# A helical minibinder against a viral ubiquitin-like domain

The target was a ubiquitin-like domain-containing protein from Megamimivirinae, possibly just one domain of it. Its site was a face of beta strands and the loops around them.

Target sequence: MERGVDVVIVTKAKQVDFYFDNKTRVHELKQKIMSLSWIYPHEQKLGVVSDNRPPFIISPYFSNITIEEAGIRRGDRIYVVRR

Starting minibinder, 94 residues: MRRLFRRVFRELIRFVLYMFTDDEDKPVDDVEIPPEDLEVYIGLFRAIVRAYIRRLKAAARAAGAPQSVFEALEALAERLIRAGRRQLRRNVRR

Predicted structure:
């Protein structure tokens, strides 16, 4: 049984594989992205691309939901740009 | 096929360009991309095109489509990616 998902975080500088527990909250995801990209969480715009679902944006207003609730699944690519 | 290409391209490129802007009425050519983010936008567009084409291939496979359909879908993906790269480079303005 899986408790988390492997995703690829894509920044201007690099692509990095990370594993997140499904209960990870979006604000915690953004903290990790800040450590990789030096982009403050409130300046992050996150686009999620999946192989088998339509792409979507993680809303800036939903930082307390889990990544599972946000719709992030195994193998998703999370693209990061600055506001 | 030409009409399909333009409609698909417009939908996908608008998705990428307007993902990060508040003004949905702004013309595609007027959306500005910071130069340092260009490669991220290109990569994002490529990924979106590949996901879209993968879904079309899955549907074609379920329908028993001939190999020529899969080859056409790959060619479409390549055309979309090239057009997207060109458009995104035009959007880099300072």

Every statement about binding here rests on computation, with structures and outcomes alike predicted rather than measured.

At the start, the binder's first helix laid Phe15 against target Pro55, Met19 against Gly47 and Ile57, and Phe20 against Lys45 and Val81. Its second helix ran from target Lys12 and Val81, across Tyr79 and Val49, to Asp51. Each round edited the baseline, the best design so far, and only a predicted improvement replaced it.

## Along the second helix

Round 1 changed Gly43 to Glu and was predicted to be neutral. The glycine had only grazed target Tyr79, and the glutamate merely brushed Tyr79 and Gln15, so the added side chain found little to engage.

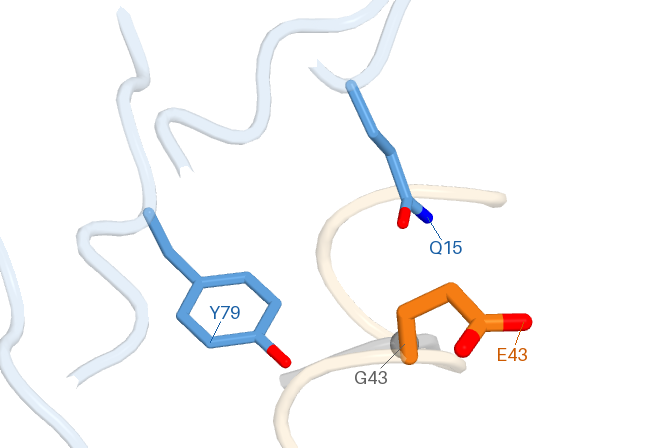
Gly43 to Glu beside target Gln15 and Tyr79, with the old side chain gray, the new one orange and target residues blue. Each close-up shows one of several predicted models, with close polar atoms joined by dashes; the text goes by what most predictions agree on, which may be fewer bonds.

In round 2, Asp37 to Ile made predicted binding far weaker. The aspartate had rested on target Val81. The variant could not be placed reliably on the target, so its contacts offered no explanation.

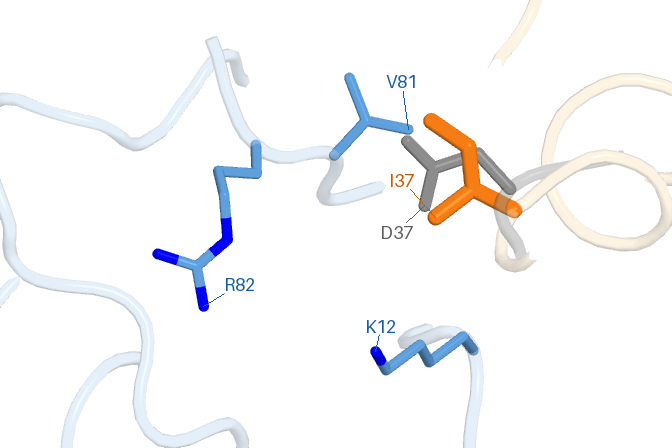
Asp37 to Ile, laid onto the earlier pose, with target Lys12, Val81 and Arg82.

Round 3 combined Asp37 to Ile with Arg54 to Gly and came out level with the baseline in the prediction. The two positions lost their respective contacts with target Val81 and Asp51, and the binder shifted, making new contacts with target Lys45, Gly47 and Arg53. That shift may explain why Ile37 was tolerated here.

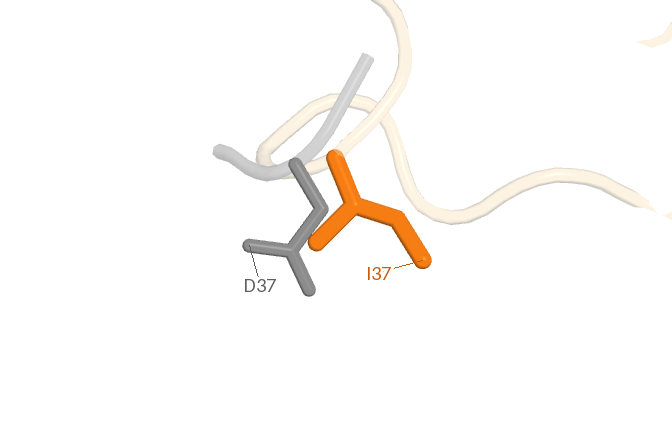
Asp37 to Ile, with the old binder laid onto the new pose and no target residue near enough to draw.

Round 4, Ile48 to Val with Gln87 to Glu, left predicted binding about the same. The isoleucine had touched target Val49 and Pro55, and the valine kept only Pro55. Position 87, on the third helix, made no lasting target contact in either form.

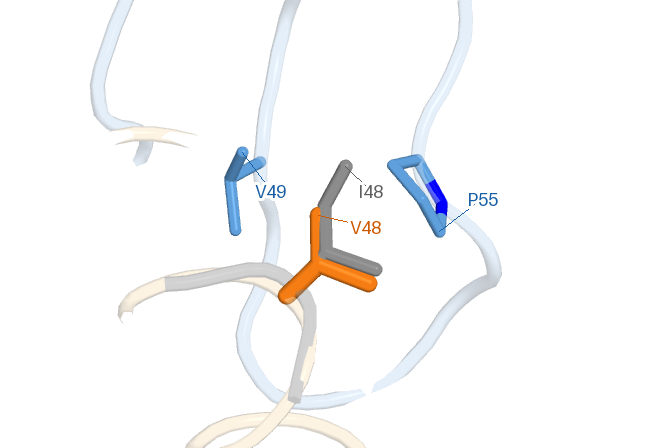
Ile48 to Val with target Val49 and Pro55.

Arg55 to His, in round 5, was predicted to weaken binding. The arginine had lightly touched the target loop at Asp51, Asn52 and Arg53, while the variant had no dependable pose. A long, positive side chain may suit the neighbourhood of Asp51 better than histidine does. The starting design remained the baseline.

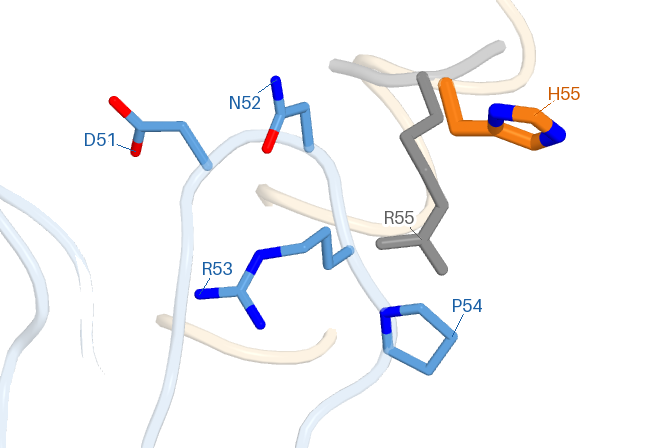
Arg55 to His with target Asp51, Asn52, Arg53 and Pro54.

## Over the target's strands

Round 6 changed Val40 to Tyr, and predicted binding was far stronger. The valine had reached only target Lys12 and Val81. The tyrosine lay against Val10, Thr11, Lys12, Tyr79 and Val80 and hydrogen-bonded to the backbone of Val10 and Val80. Its ring probably filled space that valine left open while bringing a hydroxyl to available backbone groups. Binder Asp37 also gained a salt bridge to target Lys12. The edit was carried forward.

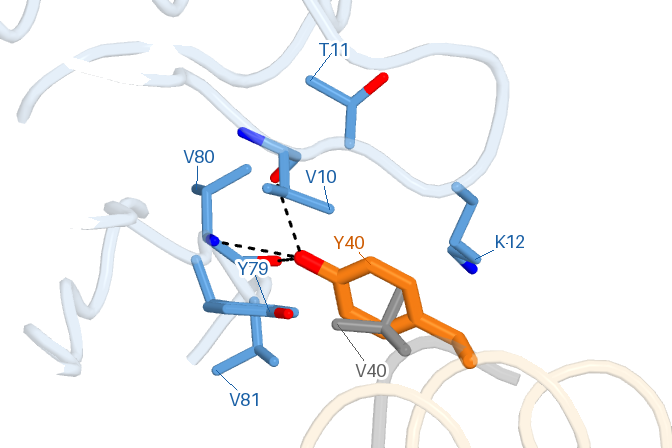
Val40 to Tyr with target Val10, Thr11, Lys12, Tyr79, Val80 and Val81.

In round 7, Ile48 to Ser came out ahead in the prediction. Serine gave up the packing against target Val49 and Pro55 and only skimmed Val49. The first helix, however, gained contacts: Leu12 with target Pro55, Phe15 with Val49, and Met19 with Leu46. Removing bulk probably let that helix settle closer, in a way the smaller step to valine had not. Ser48 joined the baseline.

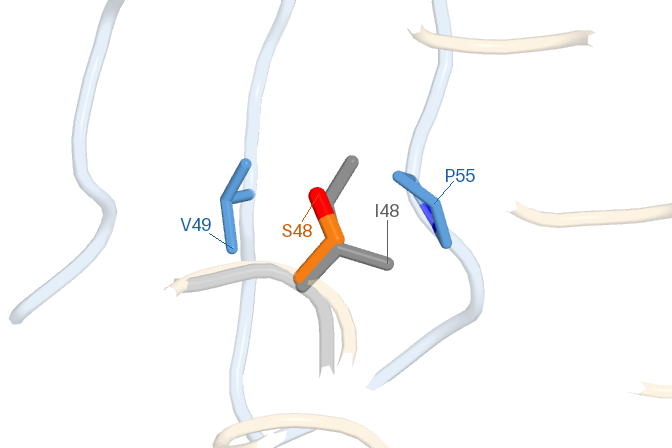
Ile48 to Ser with target Val49 and Pro55.

Round 8 paired Phe20 to Val with Tyr52 to Ala and was predicted to be beneficial. Phe20 had by then lost its starting contacts, and neither position held the target steadily before or after. Binder Met19 gained packing against target Lys45, suggesting an indirect adjustment that could not be assigned to either edit. Both were kept.

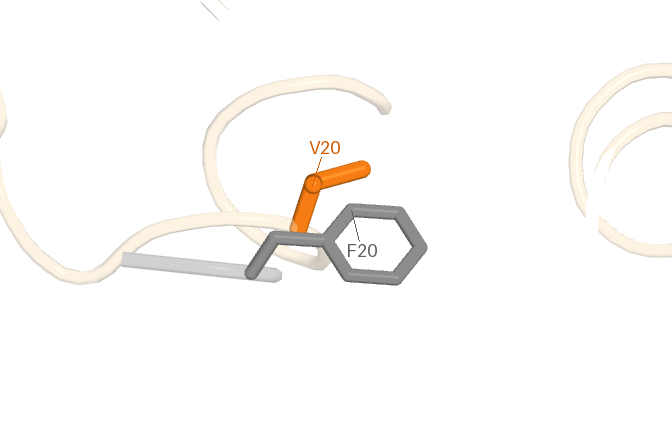
Phe20 to Val, with no target residue near enough to draw.

## Around the rim

Ala51 to Tyr, in round 9, was predicted to be neutral. Where alanine had scarcely reached target Val49, Ser50 and Asp51, tyrosine packed against them and Arg77 and hydrogen-bonded to the Gly75 backbone. Binder Arg54 lost its packing against target Asp51, which may have offset the gain. Ala51 stayed.

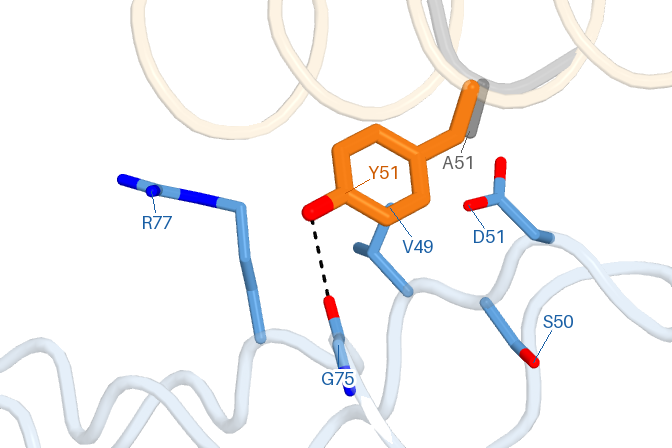
Ala51 to Tyr with target Val49, Ser50, Asp51, Gly75 and Arg77.

Round 10 changed Val8 to Gln and Leu12 to Gln, with little effect on predicted binding. Position 8 had no steady hold on the target either way, and position 12 went from packing against target Pro55 to grazing it. That contact appeared to be dispensable.

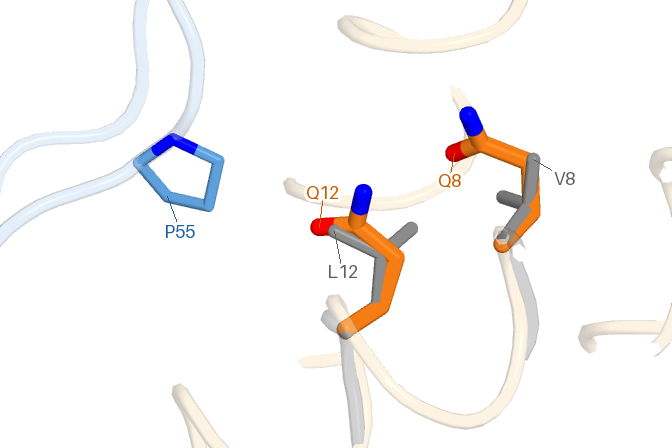
Leu12 to Gln and Val8 to Gln with target Pro55.

In round 11, Asp37 to Ser tied with the baseline in the prediction. A hydrogen bond to target Lys12 replaced the salt bridge and packing with that residue, so a negative charge did not seem necessary here.

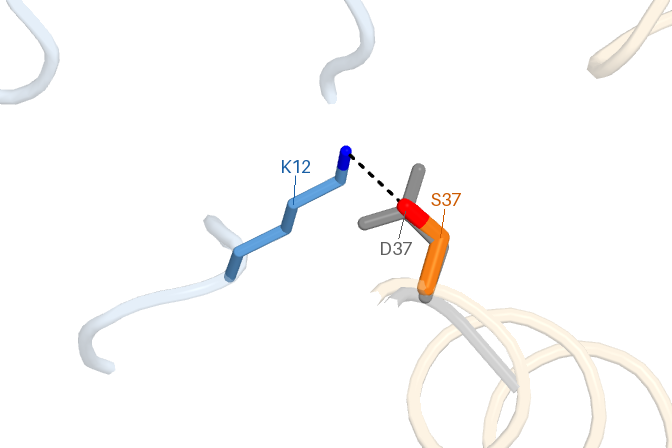
Asp37 to Ser with target Lys12.

## Where both helices meet the sheet

Round 12, Tyr40 to Phe with Ala47 to Gln, left predicted binding essentially unchanged. Phenylalanine lost the backbone hydrogen bonds and the contact with target Val10 but still lay against Thr11, Lys12, Tyr79 and Val81. Position 47 touched target Tyr79 in both forms. Unless the glutamine compensated, the ring mattered more than the hydroxyl.

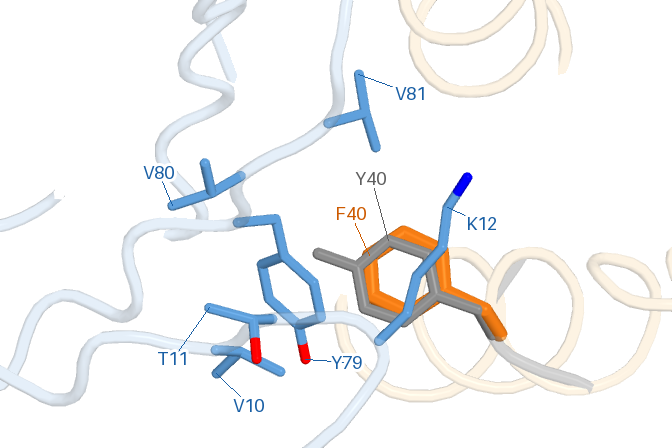
Tyr40 to Phe with target Val10, Thr11, Lys12, Tyr79, Val80 and Val81.

Tyr18 to Asn was predicted to be neutral in round 13. Both residues made a backbone hydrogen bond to target Lys45, an interaction that should depend little on the side chain.

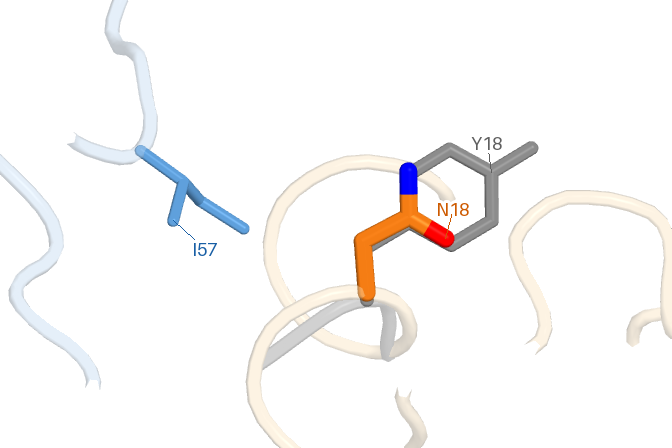
Tyr18 to Asn with target Ile57.

Round 14 changed Phe15 to Met and Met19 to Ser and came out far behind in the prediction. Phe15 had covered target Gly47, Val49, Pro55, Phe56 and Ile57, of which methionine kept only Pro55 and Ile57. Met19 had spanned target Lys45, Leu46, Gly47, Ile57, Tyr79 and Val81. Serine packed only against Ile57 and Val81, though it made a backbone hydrogen bond to Lys45. A glycine in a strand leaves a hollow for a partner's side chains, and uncovering the one at target Gly47 was a likely cost. The share of each edit was unresolved.

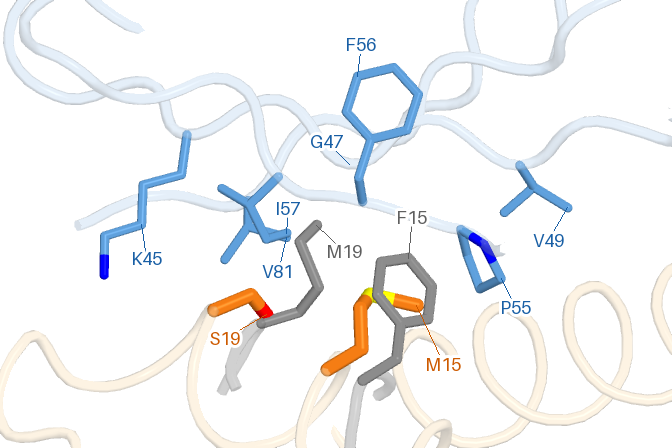
Met19 to Ser and Phe15 to Met with target Lys45, Gly47, Val49, Pro55, Phe56, Ile57 and Val81.

In round 15, Ser48 to Ala made no real difference to predicted binding. Each residue only brushed target Val49, which suggested that serine's advantage lay in its small size rather than its hydroxyl.

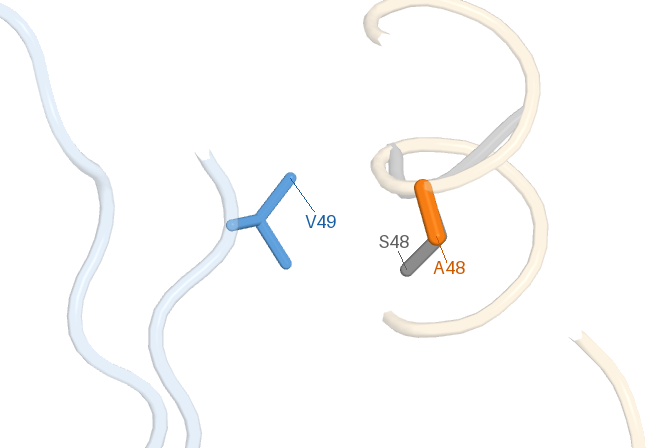
Ser48 to Ala with target Val49.

Round 16 combined Tyr41 to Arg with Ser48 to Leu and was predicted to weaken binding greatly. Arginine retained little of the tyrosine's contact with target Val81. Leucine restored packing against target Val49 and Pro55, but binder Leu12 lost Pro55, Phe15 lost Val49, and Tyr18 lost its hydrogen bond to Lys45. This resembled round 7 in reverse, as though bulk at position 48 propped the first helix away, although Arg41 may also have contributed.

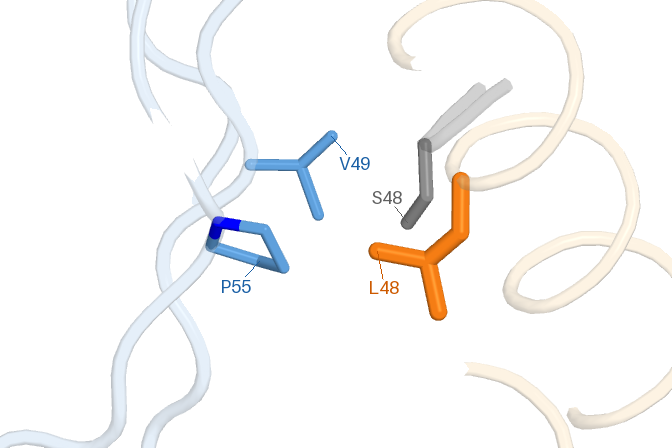
Ser48 to Leu with target Val49 and Pro55.

Round 17, Asp22 to Tyr with Tyr40 to Trp, was predicted to be deleterious. In the binder's loop, position 22 traded salt bridges with target Lys45 and Arg83 for packing against Lys45 and Pro60. Tryptophan kept most of Tyr40's packing but lost target Val10 and the backbone hydrogen bonds. Binder Asp37 and Ala47 also stopped packing against target Lys12 and Tyr79, respectively. Since the Phe40 variant had managed without those hydrogen bonds, the lost charge or the larger ring seemed the likelier cause.

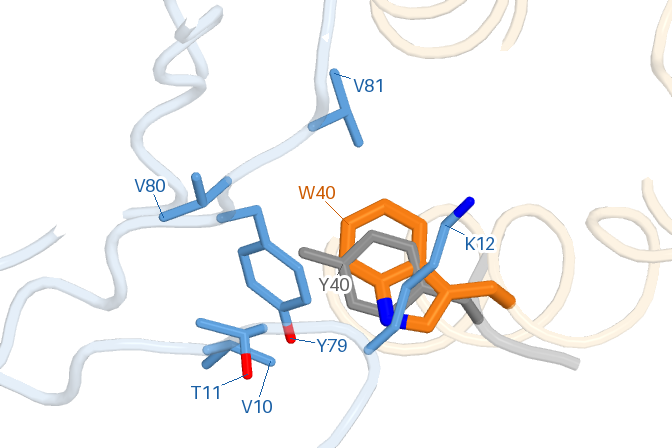
Tyr40 to Trp with target Val10, Thr11, Lys12, Tyr79, Val80 and Val81.

## The whole interface

The best design was the baseline set in round 8, carrying Phe20 to Val, Val40 to Tyr, Ile48 to Ser and Tyr52 to Ala. Its predicted binding was far stronger than that of the start, and its interface was modelled with confidence.

Final sequence: MRRLFRRVFRELIRFVLYMVTDDEDKPVDDVEIPPEDLEYYIGLFRASVRAAIRRLKAAARAAGAPQSVFEALEALAERLIRAGRRQLRRNVRR

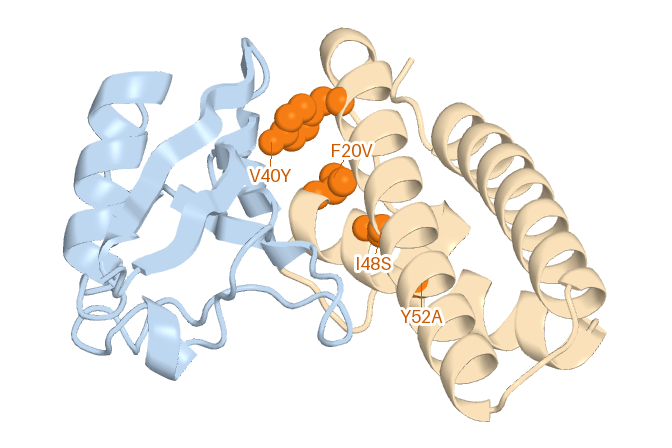
The final complex, with the target pale blue, the binder pale orange and side chains that differ from the start as orange spheres.

The predictions favored two anchors on the binder. One was an aromatic ring at position 40, Tyr or apparently Phe, beside target Thr11, Lys12 and Tyr79. The other was the large hydrophobic pair of Phe15 and Met19 over target Gly47 and Ile57. A small residue at position 48, Ser or Ala, seemed to let that pair seat fully, and smaller residues at positions 20 and 52 helped when introduced together.

Around the anchors, the favored design set Asp22 against target Lys45 and Arg83, Tyr41 on Val81, and Arg55 along the loop from Ser50 to Arg53. Either Asp or Ser served at position 37, facing target Lys12. The predictions argued against His55 and against Ile37 on its own. They also disfavored three paired changes: shrinking positions 15 and 19, combining Leu48 with Arg41, and combining Trp40 with Tyr22.